Client: The surface my antibody Fv covers is a largely helical patch, with an adjoining loop, on the sugar-specific transcriptional regulator TrmB.

Target: MMSTSEHQLAVPDELTSAQAKLVYLSLRVTDQAGATELQRMLGLSKLTLFAILNSLAEKGLVRRTEDGYVCQ

Starting Fv: VH: QVQLQQSGPRLVRPSQTLSLTCAISGDSVTRSFVSWSWIRQSPSRGLEWLGRTYYSLEWNDDYAVSVKSRITVNPDTSRNQFTLQLNSVTPEDTALYYCARLYDSSYYDDDPSDYWGQGTLVTVSS VL: QSALTQPASVSGSPGQSITISCTGTSSNIGYYDFVSWYQQHPDKAPKVLLYEVSKRASGVSSRFSGSKSGNTASLTISGLQAEDQADYHCSSFGISVLLVFGGGTKLTVL

Predicted starting complex, target first:
């Protein structure tokens, strides 16, 4: 098992919204999080969170899993 | 305890701008985990959501596709209210207009209450 | 033309259970679990009964229950009472996060 994952903490240039950057970076730091956990961490409404996650998934930056969301 | 009080004209001429105001008491327009929406109702179209504004880290707006080119919903924190502006109205915009605070689920806030204004019947006619 | 399809009317007798359907698409009802149901009596604003498919709003009787299968949500009212006679509306959002309503269902209690 690879024990040394280096996380690139740079934010992709196509993310211009502060909310999108926060959600993306939160997933980079946690490796995986569910919608409820992201709401708790960031203080976002479900409307905002799902709009951002849908946009990130459309851009290929995150992927929806059974346990939540992960960066790609 | 939360009350929404609507105001604005009941008669608007075609091509003019429809402007309505929703004053909020017992709550703040910046309250987390809710959205401030305008919804209209007519016999031919039923309930039709028009758009919303809400605060979540920053102000956000979303508008129904059918009116997106003509609508603005603005918060006014100093007066604790929010407004509807609908440009270039036609008789098809005649309807009963409601403002509403709609619950936007939160893990920590399970108050699922919605609050609606009293309704304003707006007629668009020459 | 409503984005969500409901039957125009439904009827039942006091004490019966009835179900009102709300059919959308994989882009709204079928995408997330965000379906709400509203009750509207004549000359009144709609009042929320259920949110997130099956959760009851504060003060709403357990006679009202909700479910979803695929692209169709259902509101079930058990033990029908005269005061249940009203219009019922469903709403949802999905991938667009834009709210859409059904055309409404008039419930008559006979």
């Amino acid at each position: 098992m690879m024990s040394t994952s280096e996380h690139q903490l740079a934010v992709p240039d196509e993310l211009t919204s502060a909310q999108a950057k926060l959600v993306y970076l939160s997933l980079r730091v946690t490796d995986q999080a569910g919608a409820t956990e992201l709401q708790r961490m960031l203080g976002l409404s479900k409307l905002t969170l799902f709009a951002i996650l849908n946009s990130l998934a459309e851009k290929g930056l995150v992927r929806r899993t059974e346990d939540g969301y992960v960066c790609q | 305890q939360v009350q929404l009080q609507q105001s604005g004209p009941r008669l608007v001429r075609p091509s003019q701008t429809l402007s309505l105001t929703c004053a909020i008491s017992g709550d703040s327009v910046t309250r987390s985990f809710v959205s401030w929406s305008w919804i209209r109702q007519s016999p031919s179209r039923g309930l039709e959501w028009l758009g919303r504004t809400y605060y979540s880290l920053e102000w956000n707006d979303d508008y129904a596709v059918s009116v997106k080119s003509r609508i603005t919903v603005n918060p006014d924190t100093s007066r604790n209210q929010f407004t509807l502006q609908l440009n270039s109205v036609t008789p098809e915009d005649t309807a009963l207009y409601y403002c509403a605070r709609l619950y936007d689920s939160s893990y920590y806030d399970d108050d699922p209450s919605d609050y609606w204004g009293q309704g304003t019947l707006v007629t668009v006619s020459s | 033309q409503s984005a969500l399809t409901q039957p125009a009317s439904v009827s039942g007798s006091p004490g019966q259970s009835i179900t009102i359907s709300c059919t959308g698409t994989s882009s709204n009802i079928g995408y997330y679990d965000f379906v709400s149901w509203y009750q509207q009596h004549p000359d009144k604003a709609p009042k929320v009964l259920l949110y997130e498919v099956s959760k009851r709003a504060s003060g709403v009787s357990s006679r009202f229950s909700g479910s979803k299968s695929g692209n169709t949500a259902s509101l079930t009212i058990s033990g029908l009472q005269a005061e249940d006679q009203a219009d019922y509306h469903c709403s949802s959002f999905g991938i667009s996060v834009l709210l859409v309503f059904g055309g409404g269902t008039k419930l008559t209690v006979l």

Consultant: All structures and binding outcomes here are computed from modelled interfaces, not measured. H: and L: mark the binder's heavy and light chains, each numbered sequentially; unprefixed residues are the target's.

Client: In CDR-H2, H:Ser56 hydrogen-bonds to Gln19 and Ser45 and touches Thr48. In CDR-L3, L:Ile95's backbone bonds to Asn54. Would H:Ser56Asp with L:Ile95Lys make binding worse or better?

Consultant: Neither, by prediction. The aspartate bonds to Ser45 and Thr48, perhaps offsetting the lost Gln19 bond, while the lysine keeps the backbone link.

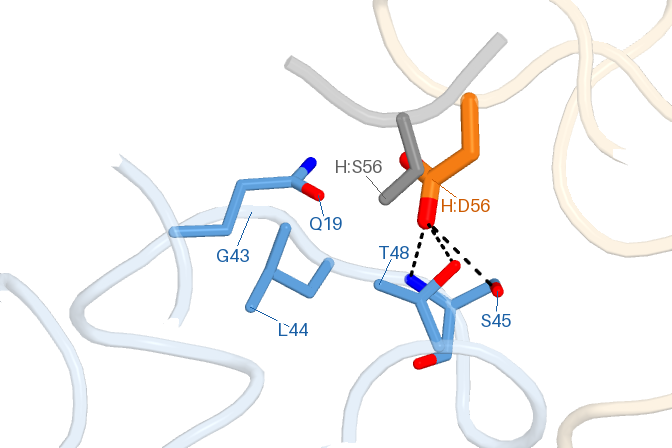
H:Ser56Asp, with the old side chain gray, the new one orange, and target residues including Gln19, Ser45 and Thr48 blue. Dashes in these pictures mark polar contacts in a single prediction; the text goes by what most predictions agree on, which may be fewer bonds.

Client: Does H:Ser56Leu, at that same polar contact, leave the target bound more firmly?

Consultant: No, less firmly in the model. No reliable pose emerges, but a bulky, nonpolar side chain plausibly fits poorly there.

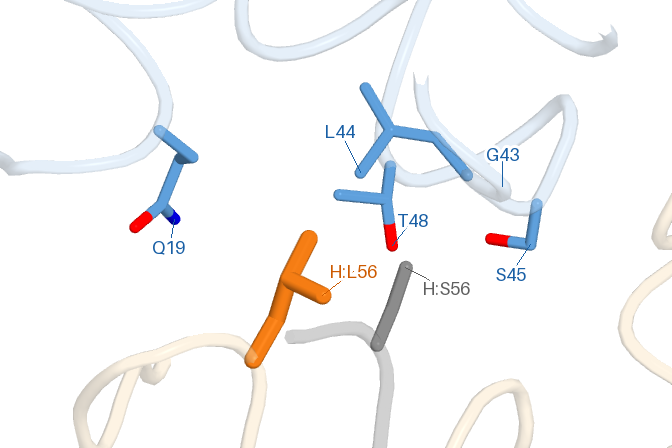
H:Ser56Leu near Gln19, Ser45 and Thr48.

Client: H:Ser105, in CDR-H3, touches Lys46 and bonds through its backbone to Gln39. Does H:Ser105Arg with H:Ser56Pro enhance affinity?

Consultant: No, predicted affinity is diminished, and the pose is uncertain. Proline could distort its loop, or arginine could repel Lys46.

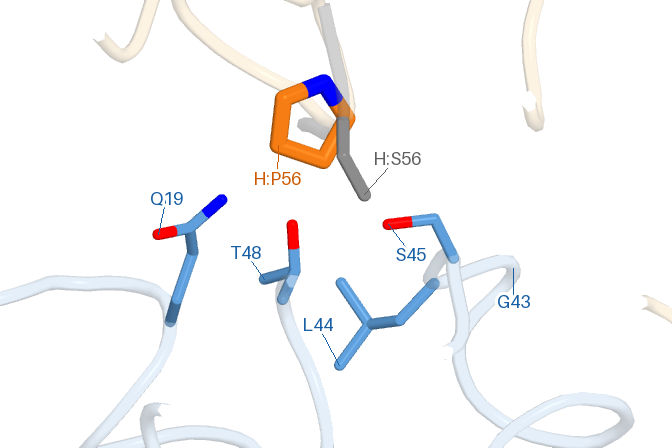
H:Ser56Pro, laid onto the earlier pose, near Gln19, Ser45 and Thr48.

Client: Does L:Ile95Lys alone, at the Asn54 contact, weaken or strengthen the association?

Consultant: It is predicted to do neither. A few heavy-chain contacts drop away, but the Asn54 bond persists, probably because it uses the backbone.

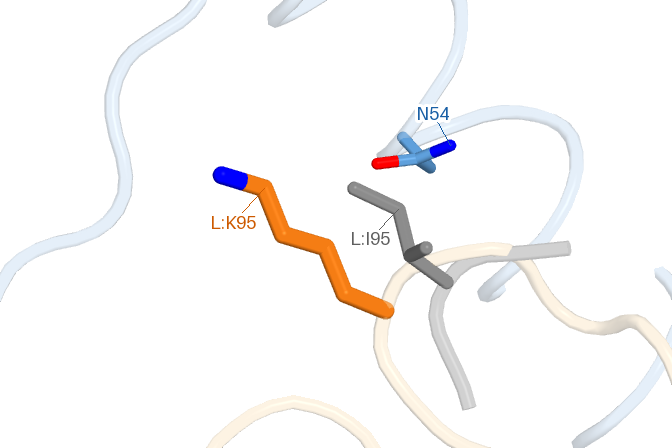
L:Ile95Lys beside Asn54.

Client: I'm thinking about H:Ser105Gln, where serine meets Gln39 and Lys46. Worth it?

Consultant: Not for binding; no change is expected. The backbone bond moves from Gln39 to Lys46, apparently an even trade, although H:Tyr107 leaves Thr36.

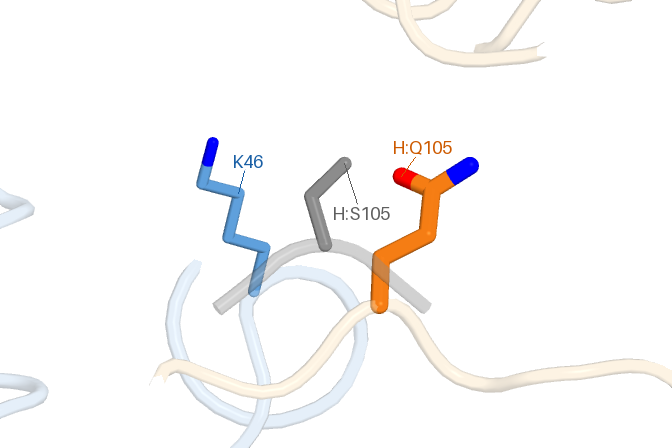
H:Ser105Gln beside Lys46.

Client: H:Asn60, in CDR-H2, only grazes Gln19 and Thr48. Would H:Asn60Ser make a worse binder or a better one?

Consultant: Neither, the model suggests. Serine makes no lasting contact, and there seems little to lose.

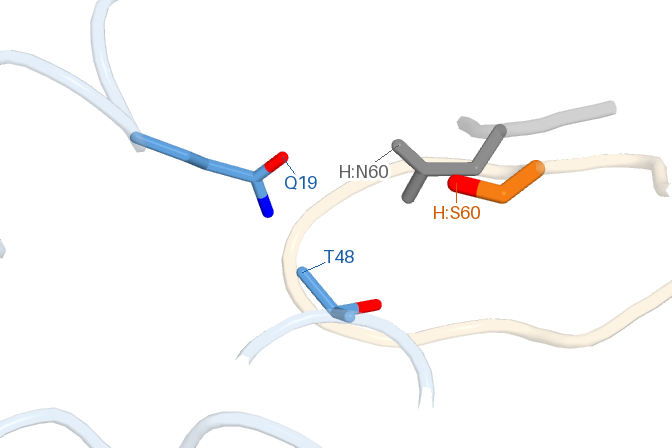
H:Asn60Ser near Gln19 and Thr48.

Client: H:Arg52, also in CDR-H2, rests against Leu47. I'm curious whether H:Arg52Lys with H:Ser56Gly holds the target more firmly.

Consultant: No, a looser hold is predicted, with no dependable pose to explain it. Lysine lacks arginine's broad, flat tip and glycine adds flexibility; either might matter.

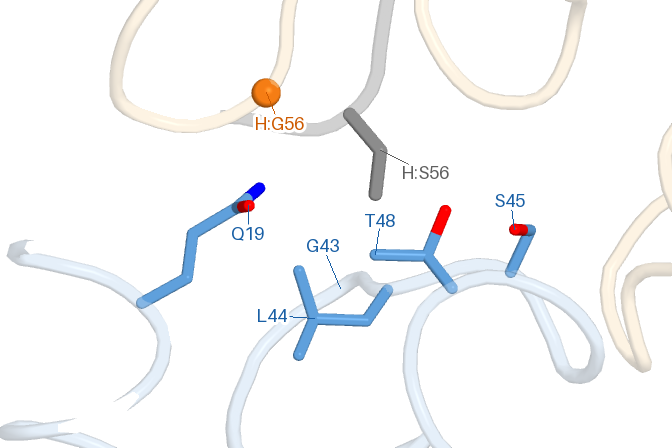
H:Ser56Gly near Gln19, Ser45 and Thr48.

Client: L:Phe34, in CDR-L1, lies against Lys46 and Phe50. Does L:Phe34Tyr, with L:Ile95Ser at the Asn54 contact, enhance affinity over the starting design?

Consultant: Yes, computed affinity is enhanced, making this the best design so far. Tyrosine keeps Phe50 and serine keeps the Asn54 bond. L:Phe93 gains Phe50 and H:Ser105 bonds to the Lys46 backbone, while CDR-H2 sheds some Gln19 contacts. The benefit may lie in that resettling; neither swap can take sole credit.

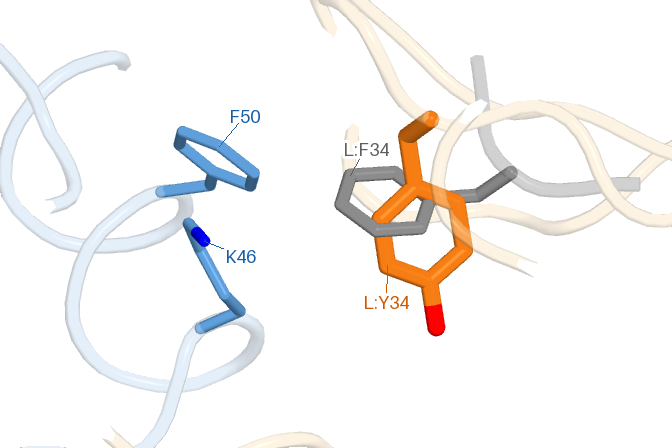
L:Phe34Tyr beside Lys46 and Phe50.

Client: In that design, H:Arg52 and H:Tyr54 both touch Leu47. Does H:Arg52Tyr with H:Tyr54Phe weaken or strengthen the association?

Consultant: It weakens the modelled association. Both rings still reach Leu47, but L:Gly94 and L:Ser95 lose their backbone bonds to Asn54, so the cost may be indirect.

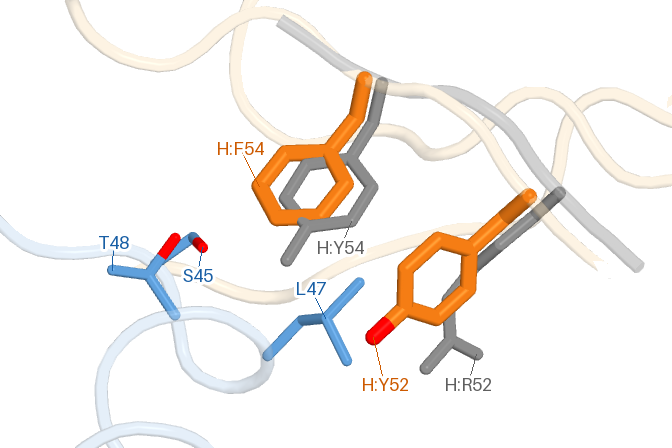
H:Arg52Tyr and H:Tyr54Phe near Ser45, Leu47 and Thr48.

Client: H:Ser56 now bonds to Thr48, and L:Ser95 to Asn54. Is H:Ser56Asp with L:Ser95Glu worthwhile?

Consultant: Probably not; binding is predicted to fall. Both bonds survive and L:Tyr32 adds one to Tyr69, so the contacts don't explain the drop.

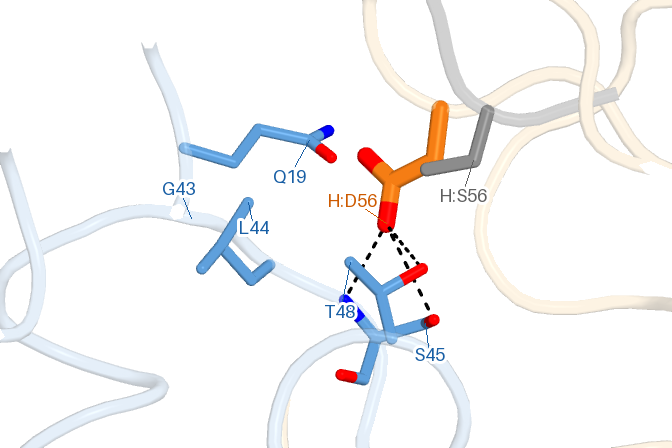
H:Ser56Asp near Gln19, Ser45 and Thr48.

Client: H:Ser35, in CDR-H1, brushes Leu47, while L:Gly94, in CDR-L3, has its backbone bond to Asn54. Would H:Ser35Thr with L:Gly94Ala bind worse or better?

Consultant: Better, by prediction, and both carry forward. Threonine only skims Thr48 and alanine has no stable contact, but H:Arg52 gains a hydrogen bond to Thr48 and H:Tyr54 one to Gln19. The added methyl groups may reposition their neighbours, outweighing lost Asn54 bonds.

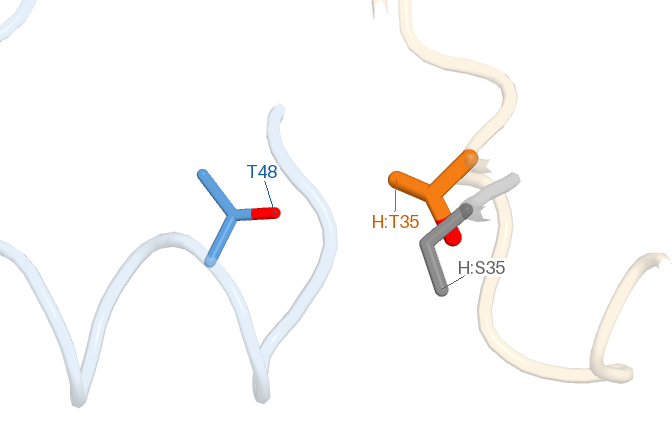
H:Ser35Thr near Thr48, with the old binder laid onto the new pose.

Client: Here H:Ser56 touches and bonds to Gln19, and L:Glu52, in CDR-L2, forms a salt bridge with Lys46. Does H:Ser56Glu with L:Glu52Asp grip more firmly than the best design so far?

Consultant: No, less firmly in the prediction. The bond and bridge remain, but H:Tyr54 and H:Asn60 lose contacts with Gln19. The longer glutamate may crowd that corner.

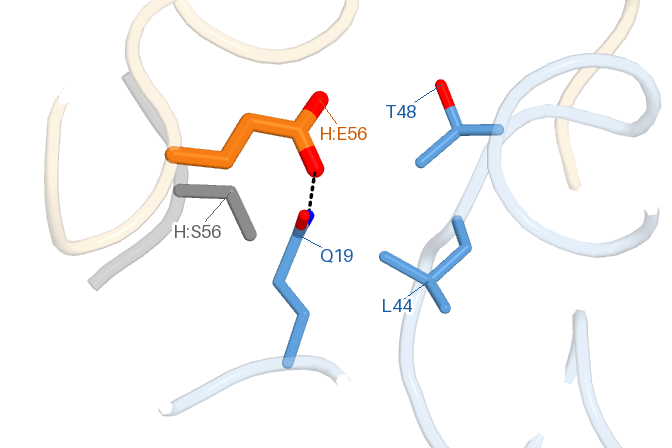
H:Ser56Glu near Gln19, Leu44 and Thr48.

Client: H:Arg52 now lies against Leu47 and bonds to Thr48; L:Ser95 still bonds to Asn54. Does H:Arg52Val with L:Ser95Thr enhance affinity?

Consultant: No, predicted affinity is greatly diminished. Valine makes no steady contact, threonine scarcely reaches Asn54, and H:Tyr54 loses Gln19. Valine is probably too short to replace arginine, though this trial doesn't separate the swaps.

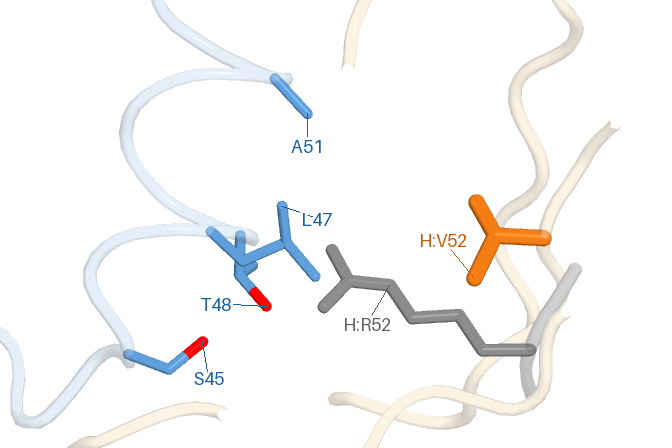
H:Arg52Val near Leu47 and Thr48.

Client: H:Phe33, in CDR-H1, covers Gly43 and Leu44, and L:Leu99, in CDR-L3, grazes Leu47. Does H:Phe33Trp with L:Leu99Ala weaken or strengthen binding?

Consultant: It weakens predicted binding. Tryptophan keeps only Leu44, and alanine falls short of Leu47. The larger ring may suit the target's loop poorly, or trimming leucine may leave a gap.

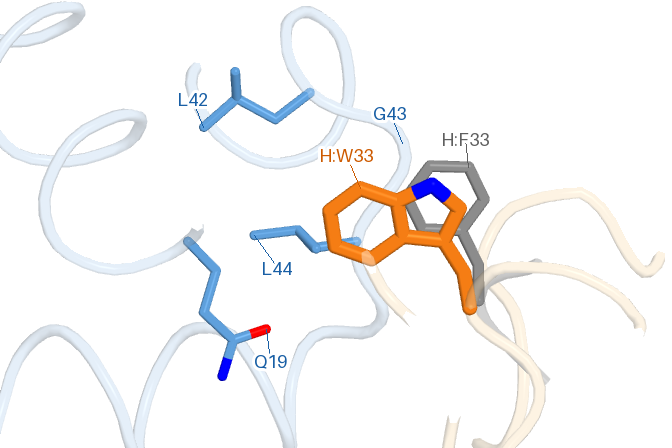
H:Phe33Trp near Gly43 and Leu44.

Client: What about L:Glu52Asp alone, at the Lys46 salt bridge? Worth it?

Consultant: Not for binding, which is expected to stay level, so glutamate remains. The shorter acid still pairs with Lys46. That points to H:Ser56Glu as the likelier liability in their joint trial.

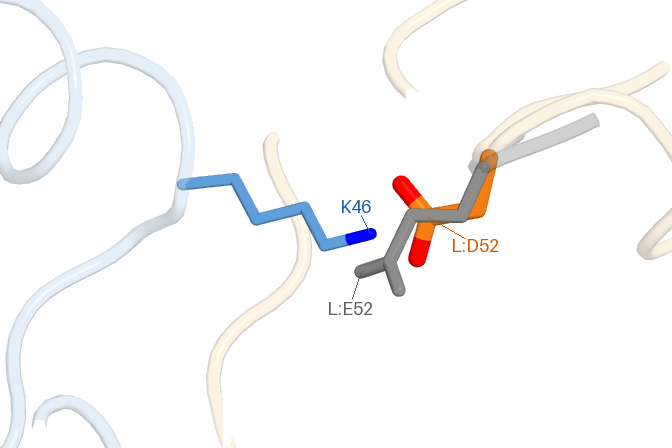
L:Glu52Asp beside Lys46.

Client: L:Tyr34 now contacts Lys46, Leu47 and Phe50. Would L:Tyr34Met make binding worse or better?

Consultant: Better, according to the model, and it is kept. Methionine lies against Lys46 and Phe50, and the pose shifts: H:Phe33 gains Ser45, H:Tyr54 trades its Gln19 bond for contact with Leu47, and H:Ser56 replaces H:Arg52 in bonding to Thr48. A flexible, nonpolar side chain may let the surfaces settle together more comfortably.

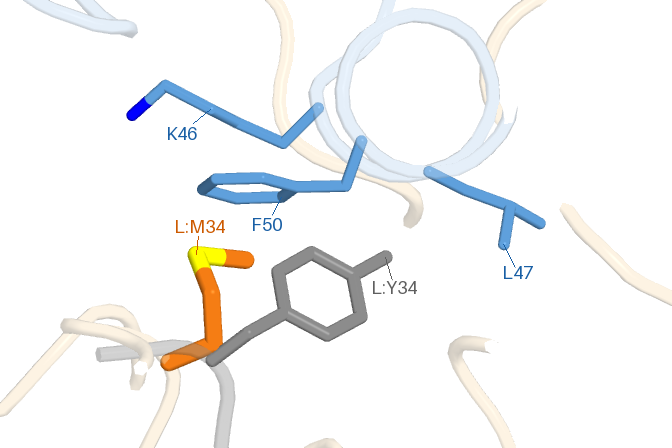
L:Tyr34Met beside Lys46, Leu47 and Phe50.

Client: Which design is best overall?

Consultant: That one, carrying H:Ser35Thr, L:Phe34Met, L:Gly94Ala and L:Ile95Ser. It is predicted to bind far better than the start, with a confidently modelled interface.

Final Fv: VH: QVQLQQSGPRLVRPSQTLSLTCAISGDSVTRSFVTWSWIRQSPSRGLEWLGRTYYSLEWNDDYAVSVKSRITVNPDTSRNQFTLQLNSVTPEDTALYYCARLYDSSYYDDDPSDYWGQGTLVTVSS VL: QSALTQPASVSGSPGQSITISCTGTSSNIGYYDMVSWYQQHPDKAPKVLLYEVSKRASGVSSRFSGSKSGNTASLTISGLQAEDQADYHCSSFASSVLLVFGGGTKLTVL

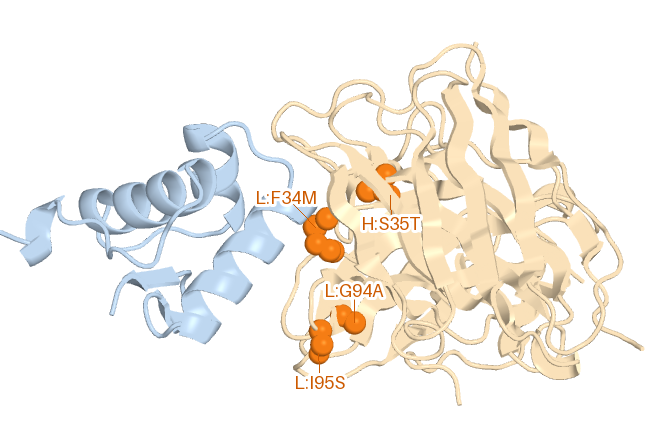
The final complex, with the target pale blue, the binder pale orange and the changed side chains as orange spheres.

Client: So what does this target want from a binder?

Consultant: The predictions favor nonpolar cover for Leu47 and Phe50, from H:Tyr54, L:Tyr32, L:Phe93 and L:Val97, with the long H:Arg52 alongside. L:Met34 is preferred to tyrosine, the only gain traced to a single swap.

Around that core, they favor an acid of either length at L:52 for Lys46, and a small polar residue at H:56 near Thr48. H:Asp104 bonds to Ser45 and H:Tyr107 covers Thr36, Gln39 and Arg40, though no trial varies them. The small residues H:Thr35, L:Ala94 and L:Ser95 are supported only as parts of paired swaps.

They argue against leucine, and probably glutamate, at H:56. Less certainly, since the evidence comes from pairs, they discourage replacing H:Arg52, or enlarging H:Phe33 while trimming L:Leu99.